# An antibody Fv against excinuclease ABC subunit C

A lysine on one helix of the target reaches into a cluster of three antibody tyrosines and a glutamate. It belongs to excinuclease ABC subunit C, a DNA repair protein, here from the Terrabacteria group and possibly represented by a single domain. Every structure and binding outcome below comes from computation, not experiment.

Target sequence: MYYVYMLTNQHNTVLYIGVTNNIMRRLQEHRRGEGRAFTAQYKLTKVVYLETSESIMAAIEREKQLKHWSRTKKDALINAKNPQWKDLSLQW

Starting antibody: VH: EVQLVQSGAEVKKPGASVKVSCKASGYTNNYSLSHWVRQAPGQGLEWIGGIYPEYGETFYRRKFQGRVTMTADTSTSTVYMELSSLRSEDTAVYYCARTNFEKGYYLDYWGQGTLVTVSS VL: DVQVTQSPSSLSASVGDRVTITCRSSQSIEYGEGYYELSWYLHKPGKAPQLLIYEVSNRASGVPDRFSGSGSGTDFTLTISSLQPEDFATYYCQQLYDGQYTFGQGTKVEIK

Predicted structure:
Amino acid sequence: MYYVYMLTNQHNTVLYIGVTNNIMRRLQEHRRGEGRAFTAQYKLTKVVYLETSESIMAAIEREKQLKHWSRTKKDALINAKNPQWKDLSLQW
Amino acid sequence: EVQLVQSGAEVKKPGASVKVSCKASGYTNNYSLSHWVRQAPGQGLEWIGGIYPEYGETFYRRKFQGRVTMTADTSTSTVYMELSSLRSEDTAVYYCARTNFEKGYYLDYWGQGTLVTVSS
Amino acid sequence: DVQVTQSPSSLSASVGDRVTITCRSSQSIEYGEGYYELSWYLHKPGKAPQLLIYEVSNRASGVPDRFSGSGSGTDFTLTISSLQPEDFATYYCQQLYDGQYTFGQGTKVEIK
């Protein structure tokens, strides 16, 4: 199982998109500032979007697609499934 | 420092199989894909496929489907590529290479290559 | 599936020359808006291939600034602004599209 996910800050102003095989471990790494320098610098620890895939290559293709969408298009995707921009990890 | 060290050269007869190994050191993260790329004499580089060692998930180029098997031993940080039903056109140098899919999707580190010669 | 063709297949040039190598894919390999997974590698006999350029135009660490990449759509270019004796090698473009890694056939650069 692979995950394509989006992180943001508490004000929803900056998005980060990543791929992982273990969303809980990866989120903990981001929250400890050990994930990426970018997400540590901007405090990107809220998971606002999540997709699953059975294929690593499909997950990579999807991450590339999402990463290079406009902010408006990313927002529309998030709003369709998570209109309140809740931290999805709180149900985990 | 990241290093990929491959097994030594092999000489095989047509119809046999060959198994080449690639031992990784200097990285242990769960975000690395291992790839295999070959170069036949006078030819260019040809991607064969790869494996995600953490889950053992393989992804092969269609041309090699049914003849190639890739496996991983995470306890020794080693991946293997086995090519069966060898023909003379399989004579090539076989390289392993890595992608860190958190950083990018290019092949950032390469092994030294393993010459496989198929001759009667 | 998507094929990649390099031009020229080989060339001879003098030290100091500007060298241009092109890579053409059989269909657009664009992701999102203007993004391409296209890389360039250098390969010398007896050595492992070495990454030069990734994502069209970014130099890999330690690659001299005489190497540059550009392109969009189906057409991509590697330029060596001033050829050096150590640049004798075969150069490959490589794309990732639809889950497949595809190399061009290579361009052999010979120093006169």
């Amino acid at each position: 199982m692979y995950y394509v996910y989006m992180l943001t800050n508490q004000h929803n102003t900056v998005l980060y998109i990543g791929v992982t095989n273990n969303i809980m471990r990866r989120l903990q790494e981001h929250r400890r500032g050990e994930g990426r320098a970018f997400t540590a610098q901007y405090k990107l620890t809220k998971v606002v979007y999540l997709e699953t895939s059975e294929s690593i290559m499909a997950a990579i293709e999807r991450e590339k697609q999402l990463k290079h969408w406009s902010r408006t298009k990313k927002d529309a995707l998030i709003n369709a499934k998570n209109p309140q921009w809740k931290d999805l990890s709180l149900q985990w | 420092e990241v290093q990929l060290v491959q097994s030594g050269a092999e000489v095989k007869k047509p119809g046999a199989s060959v198994k080449v190994s690639c031992k990784a050191s200097g990285y242990t993260n769960n975000y690395s894909l291992s790839h295999w790329v070959r170069q036949a004499p006078g030819q260019g580089l040809e991607w064969i496929g790869g494996i995600y060692p953490e889950y053992g998930e393989t992804f092969y180029r269609r041309k090699f489907q049914g003849r190639v098997t890739m496996t991983a031993d995470t306890s020794t940080s080693t991946v293997y590529m086995e090519l069966s039903s060898l023909r003379s056109e399989d004579t090539a140098v076989y390289y392993c290479a890595r992608t860190n899919f958190e950083k990018g999707y290019y092949l950032d580190y390469w092994g030294q290559g393993t010459l496989v010669t198929v001759s009667s | 599936d998507v094929q990649v063709t390099q031009s020229p297949s080989s060339l001879s040039a003098s030290v100091g020359d500007r060298v241009t190598i092109t890579c053409r894919s059989s269909q657009s390999i664009e992701y999102g808006e203007g993004y391409y997974e296209l890389s360039w590698y250098l390969h010398k006999p007896g050595k492992a291939p070495q990454l030069l350029i990734y994502e069209v135009s970014n130099r890999a660490s330690g690659v001299p600034d005489r190497f540059s990449g550009s392109g969009s759509g189906t057409d991509f270019t590697l330029t060596i602004s001033s050829l050096q004796p150590e640049d004798f090698a075969t150069y490959y473009c490589q794309q990732l599209y639809d889950g497949q890694y595809t190399f061009g056939q290579g361009t052999k650069v010979e120093i006169k």

Numbering runs sequentially along each chain, without an antibody numbering scheme. Antibody residues are marked heavy-chain or light-chain, and the residues they contact are the target's.

Mutant 1. Heavy-chain N30W, E57M and E102W are combined with light-chain Y35T. At the start, heavy-chain N30 grazes target N21 and R25, and heavy-chain E57 hydrogen-bonds to Y2 and the I56 backbone. Heavy-chain E102 forms a salt bridge with R26, while light-chain Y35 rests against K64 and H68. The mutant underperforms badly in silico, so the starting design stays. No reliable binding pose emerges, and the loss cannot be assigned to any one mutation.

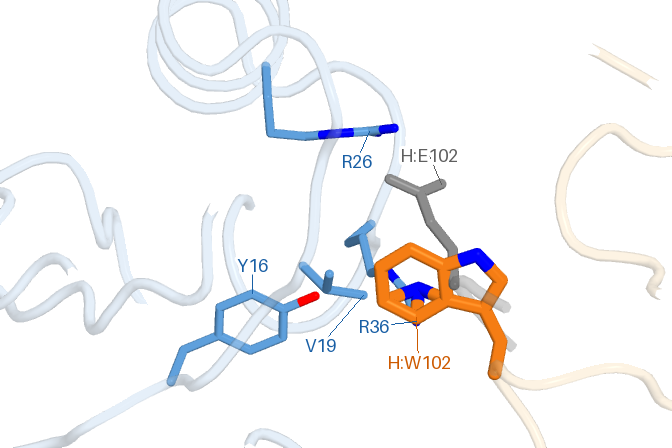
Heavy-chain E102W is shown with the old side chain in gray, the new one in orange, and target Y16, V19, R26 and R36 in blue. Throughout, dashed lines are the polar contacts of just the one model drawn; the text counts only contacts that most of the models share.

Mutant 2. Heavy-chain Y52D replaces a CDR-H2 tyrosine that lies against target Y2 and N21 and hydrogen-bonds to the latter. The modelled interaction gets much stronger, making this the best design so far. The aspartate hydrogen-bonds to both residues. Heavy-chain Y55 and E57 lose hydrogen bonds, but heavy-chain N30 gains one to R25, and heavy-chain Y31 now reaches R26 and E29. A short polar side chain probably lets the neighboring CDR-H1 loop settle against this target helix.

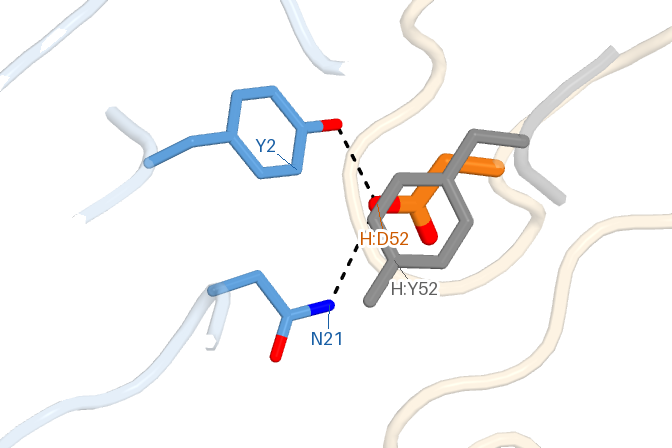
Heavy-chain Y52D is shown beside target Y2 and N21.

Mutant 3. The mutations are heavy-chain D52G and F101G with light-chain E37A and L96I. Heavy-chain D52 bonds to target Y2 and N21, and heavy-chain F101, in CDR-H3, covers V19, T20, N21 and I56. Both light-chain residues contact K64. The calculation strongly disfavors this set, which is dropped. There is no dependable pose to inspect, though two glycines would remove contact surface and could loosen their loops.

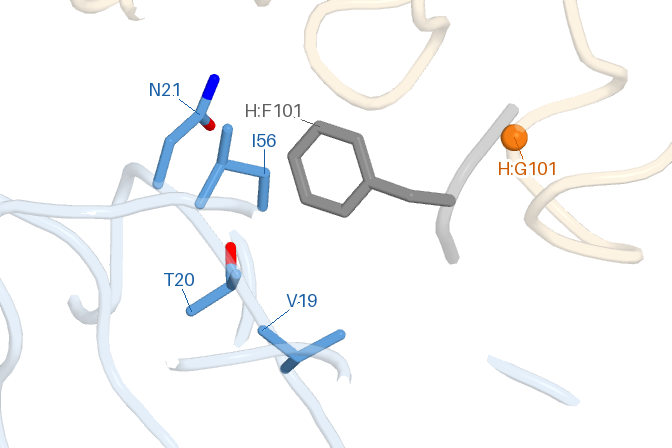
Heavy-chain F101G is overlaid on the earlier pose, with target V19, T20, N21 and I56.

Mutant 4. Heavy-chain N30Q and E57K accompany light-chain Y35S and D98L. Beforehand, heavy-chain N30 hydrogen-bonds to target R25, heavy-chain E57 touches Y2, light-chain Y35 meets K64 and H68, and the light-chain D98 backbone bonds to E61. The combination is predicted to stabilize the complex, and all four mutations carry forward. The lysine forms a salt bridge with target E54, and the serine hydrogen-bonds to H68. The glutamine rests against R25, while the leucine keeps the backbone bond. The new polar contacts may help, but neither is tested alone.

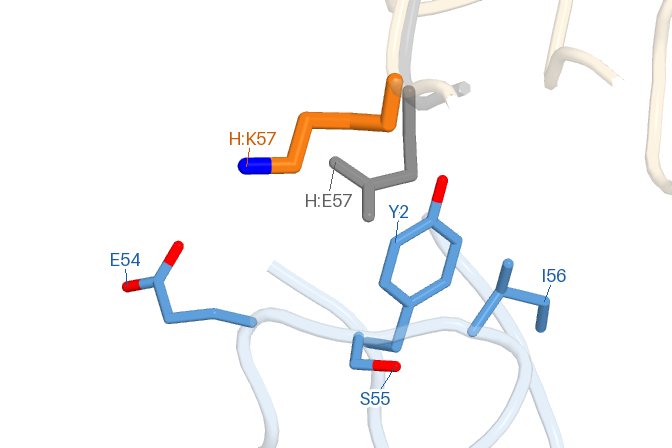
Heavy-chain E57K appears with target Y2, E54, S55 and I56.

Mutant 5. Light-chain L96E changes a CDR-L3 leucine that only brushes target I60. It is predicted to be strongly deleterious and is not kept. The glutamate makes only glancing contact with I60 and K64, while light-chain Y31 loses its hold on E61 and light-chain S35 loses its hydrogen bond to H68. A charge is probably costly beside this hydrophobic patch and may disturb the adjacent CDR-L1 loop.

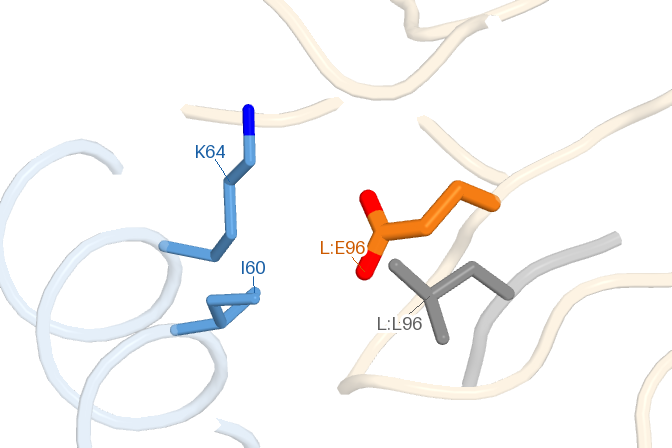
Light-chain L96E is drawn near target I60 and K64.

Mutant 6. All four mutations are in the light chain: G32D, E33D, E37D and L96E. The first two positions skim target H68, the third forms a salt bridge with K64, and the fourth grazes I60. The modelled interaction gets much weaker, so mutant 4 remains the best design so far. Light-chain D32 pairs with K74, and light-chain D37 and E96 both pair with K64, but light-chain D33 has no lasting contact. Across the interface, heavy-chain Q30 and Y31 lose contacts with R25, R26 and E29. Extra salt bridges apparently do not offset a poorer overall fit, and light-chain L96E alone might account for the loss.

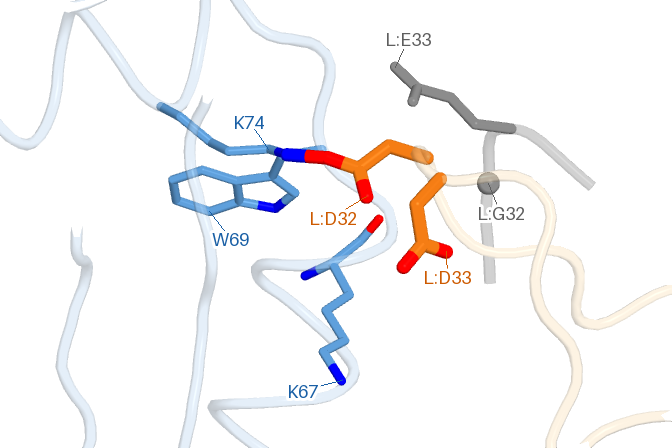
Light-chain G32D and E33D are shown with target K67, W69 and K74, the earlier antibody overlaid on the new pose.

Mutant 7. Heavy-chain F59Y and Y105I join light-chain S35T and Y101K. Heavy-chain F59 covers target I56 and M57, while heavy-chain Y105 lies along I60 and K64 and hydrogen-bonds to E63. Light-chain S35 bonds to H68, and light-chain Y101 touches M57. This mutant is heavily disfavored by the calculation and set aside. The antibody cannot be placed with confidence, perhaps because three aromatic contacts along one helix change together.

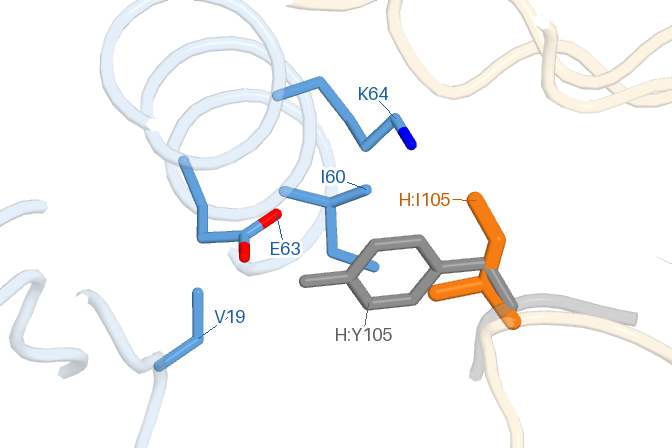
Heavy-chain Y105I is superimposed on the earlier pose beside target V19, I60, E63 and K64.

Mutant 8. Heavy-chain E54G, E102D and K103G come with light-chain S35Y. Heavy-chain E54 bonds to target N21 and pairs with R25, heavy-chain E102 pairs with R26, and heavy-chain K103 grazes R36. Light-chain S35 bonds to H68. The set is predicted to destabilize the complex greatly and is discarded. Without a trustworthy pose, weakened pairing with the two helix arginines is only a plausible explanation.

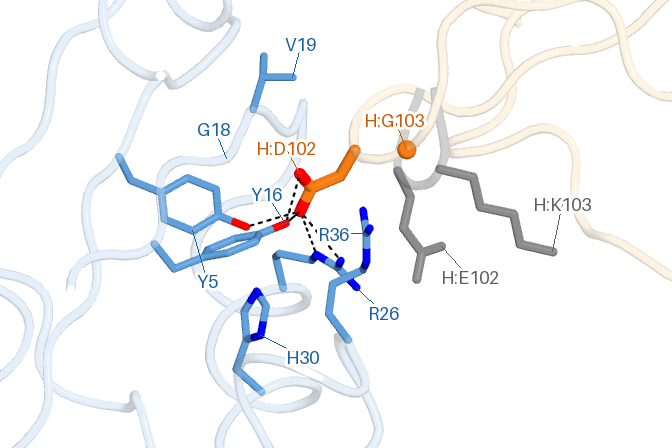
Heavy-chain E102D and K103G are shown among target residues including Y16, V19, R26, H30 and R36.

Mutant 9. Four tyrosines change: heavy-chain Y31A and Y55N, and light-chain Y31R and Y101F. Heavy-chain Y31 lies across target R25, R26 and E29, and heavy-chain Y55 meets N21 and N22. Light-chain Y31 contacts E61 and K64, and light-chain Y101 touches M57. In silico, the result underperforms mutant 4, which stays. The alanine scarcely reaches the target and the phenylalanine has no steady contact. The asparagine bonds to Y2, while the arginine pairs with E63 but sits near the positive K67. Lost aromatic packing probably outweighs the new polar contacts.

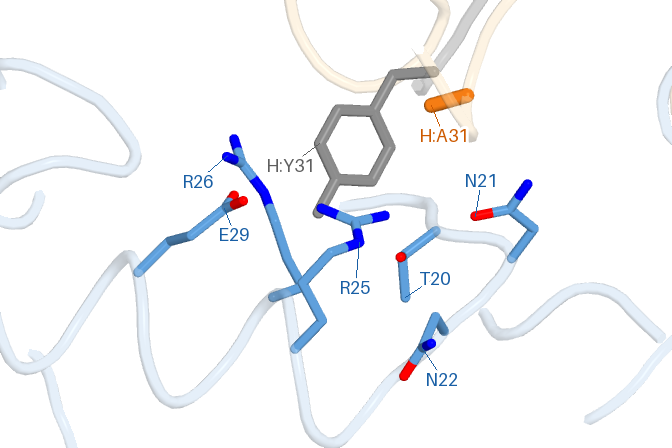
Heavy-chain Y31A appears with target T20, N21, N22, R25, R26 and E29.

Mutant 10. Heavy-chain Q30T shortens a CDR-H1 residue that leans on target R25. The mutation is predicted to be neutral, and the glutamine is retained. Threonine makes the same contact, suggesting that a long side chain is unnecessary here.

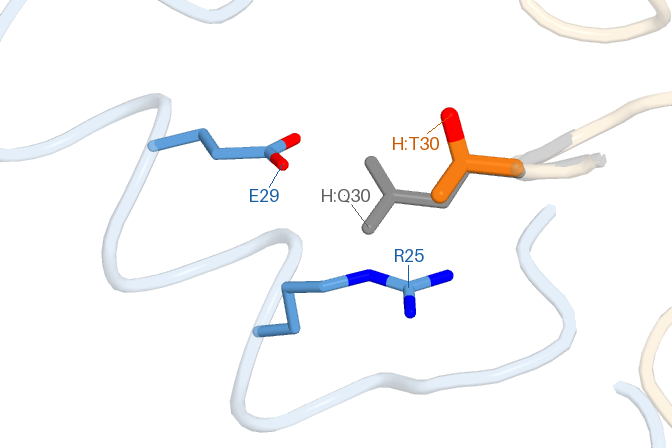
Heavy-chain Q30T is shown next to target R25 and E29.

Mutant 11. Heavy-chain K57E is combined with light-chain S35Y, E37D and L98D. Heavy-chain K57 touches target Y2 and pairs with target E54. Light-chain S35 bonds to H68, light-chain E37 pairs with K64, and the light-chain L98 backbone bonds to E61. This set outperforms mutant 4 in silico and becomes the best design so far. The bridge to target E54 disappears, but light-chain Y35 again covers K64 and H68, light-chain D37 keeps the K64 bridge, and light-chain Y31 and G32 reach Q65. Heavy-chain Y105 also gains V19. The shorter acid may draw CDR-L1 closer, although its effect is not isolated. The other three mutations restore starting residues, so mutant 4's choices at those positions are not essential to a predicted gain.

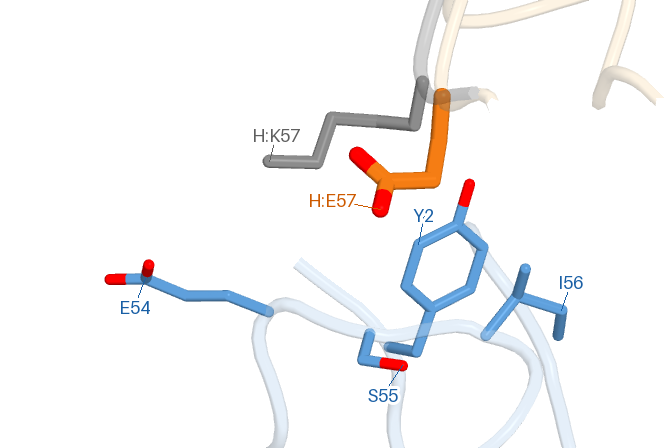
Heavy-chain K57E is drawn with target Y2, E54, S55 and I56.

Mutant 12. Heavy-chain E57S and F59I accompany light-chain G32T and D98N. Heavy-chain E57 touches target Y2, and heavy-chain F59 spans I56 and M57. The backbones of light-chain G32 and D98 bond to Q65 and E61, respectively. The modelled interaction weakens sharply, and nothing carries forward. The serine and asparagine preserve the old contacts, but the isoleucine loses I56. The threonine shifts to H68, whose backbone bond to light-chain E33 breaks. Reduced hydrophobic coverage and a rearranged CDR-L1 are both likely contributors.

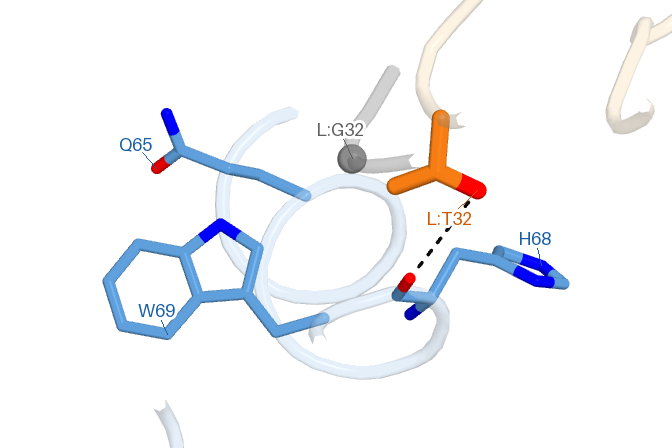
Light-chain G32T is shown beside target Q65, H68 and W69.

Mutant 13. Heavy-chain Y31F removes just the hydroxyl from a tyrosine that hydrogen-bonds to target R25 and E29 and also touches R26. The calculation strongly disfavors the change, so tyrosine stays. Phenylalanine contacts only R25, and heavy-chain D52 and E54 both lose their hydrogen bonds to N21, although a few contacts form elsewhere. The hydroxyl seems to anchor the ring and thereby help position the neighboring loop.

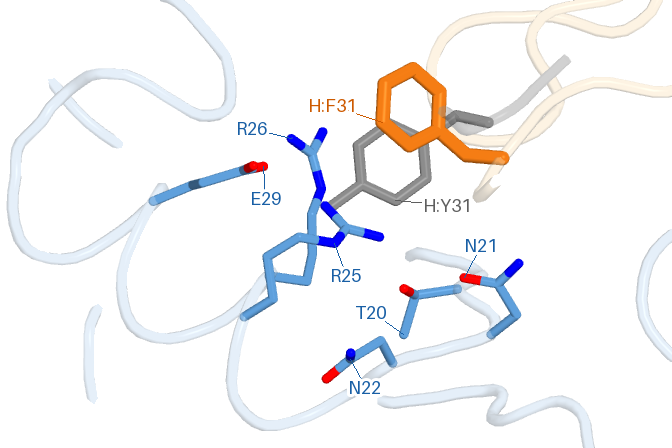
Heavy-chain Y31F is drawn with target T20, N21, N22, R25, R26 and E29.

Mutant 14. The mutations are heavy-chain E54G, E57K and E102D with light-chain L96E. Heavy-chain E54 engages target N21 and R25, heavy-chain E57 touches Y2, and heavy-chain E102 pairs with R26. Light-chain L96 now rests on M57 and bonds to K64 through its own backbone. The set is predicted to be highly deleterious, leaving mutant 11 in place. The aspartate and lysine keep the old partners, but the glycine loses contact and heavy-chain Y31 slips off R25. Light-chain E96 pairs with K64 while approaching the negative E61. That repulsion and the loosened hold on R25 may both matter.

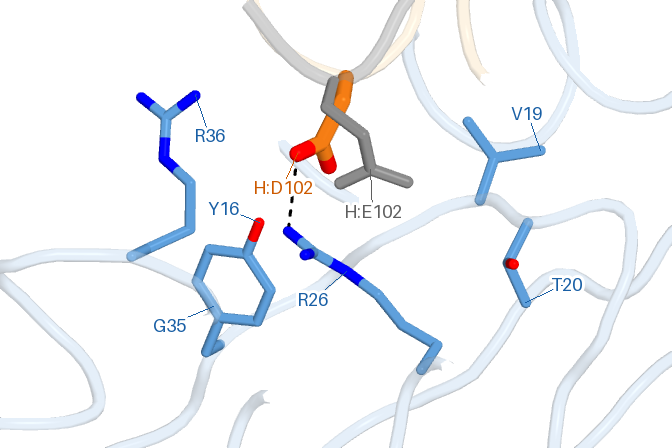
Heavy-chain E102D appears with target Y16, V19, T20, R26, G35 and R36.

Mutant 15. Heavy-chain Y31H, F59Y and E102A join light-chain Y35E. Heavy-chain Y31 bonds to target R25 and E29, heavy-chain F59 covers I56 and M57, and heavy-chain E102 pairs with R26. Light-chain Y35 lies against K64 and H68. The mutant underperforms by a wide margin in silico and is dropped. The histidine contacts T20 and R26, the alanine offers only backbone bonds, and the glutamate turns to K67. Since the new tyrosine keeps both hydrophobic contacts, the other three mutations are the likelier causes.

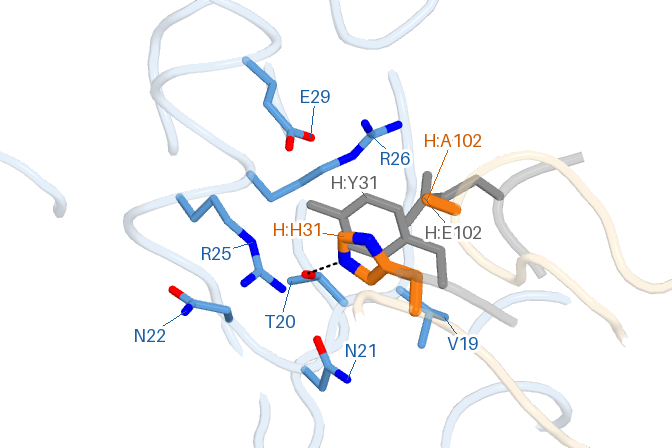
Heavy-chain Y31H and E102A are shown with target residues including T20, R25, R26 and E29.

Mutant 16. Heavy-chain L33F and Y105I come with light-chain G32E and D37I. Heavy-chain L33 touches target I56, while heavy-chain Y105 spans V19, I60 and K64 and bonds to E63. The light-chain G32 backbone bonds to Q65, and light-chain D37 pairs with K64. These mutations are predicted to destabilize the complex severely and are not kept. The phenylalanine adds M57, and the glutamate reaches W69 and K73. However, heavy-chain I105 loses V19 and E63, and neither light-chain I37 nor light-chain Y31 holds K64. Gains at the edge probably cannot replace the contacts around this lysine.

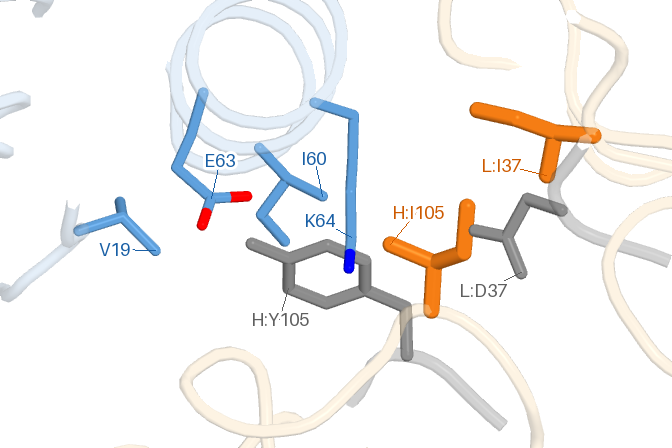
Heavy-chain Y105I and light-chain D37I are drawn with target V19, I60, E63 and K64.

The overall best is mutant 11, which far outperforms the start in silico. It differs from the start by heavy-chain N30Q and Y52D and light-chain E37D, and its interface is modelled with confidence.

Final antibody: VH: EVQLVQSGAEVKKPGASVKVSCKASGYTNQYSLSHWVRQAPGQGLEWIGGIDPEYGETFYRRKFQGRVTMTADTSTSTVYMELSSLRSEDTAVYYCARTNFEKGYYLDYWGQGTLVTVSS VL: DVQVTQSPSSLSASVGDRVTITCRSSQSIEYGEGYYDLSWYLHKPGKAPQLLIYEVSNRASGVPDRFSGSGSGTDFTLTISSLQPEDFATYYCQQLYDGQYTFGQGTKVEIK

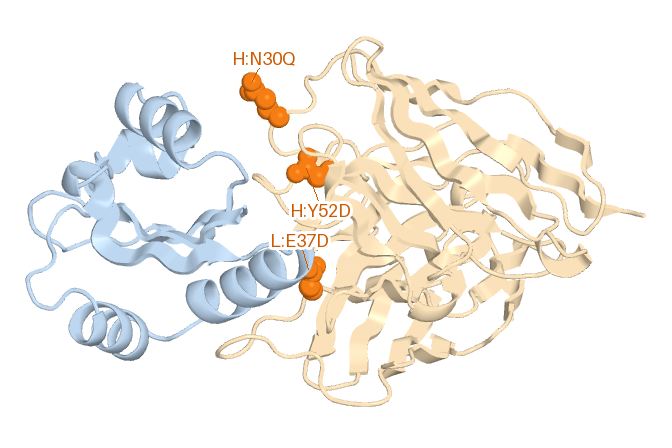
The final complex shows the target in pale blue and the antibody in pale orange, with side chains that differ from the start as orange spheres.

Around target Y2, N21 and the helix bearing R25, the predictions favor precise hydrogen bonding. Single mutations give the clearest evidence: aspartate over tyrosine at heavy-chain 52, and tyrosine over phenylalanine at heavy-chain 31. Heavy-chain 30 accepts glutamine or threonine. The favored designs also keep heavy-chain E54 and E102 opposite R25 and R26, though these are tested only in combinations.

Over target V19, I56, M57 and I60, the predictions favor hydrophobic and aromatic side chains, supplied by heavy-chain L33, F59, F101 and Y105 and light-chain L96 and Y101. Target K64 is best served in these models by a short acid at light-chain 37, with rings from heavy-chain Y105 and light-chain Y31 and Y35 around it. Most of these preferences also rest on grouped mutations. The calculations argue against glutamate at light-chain 96, against removing the heavy-chain Y31 hydroxyl and, less directly, against replacing contact residues with glycine or trading central packing for salt bridges at the rim.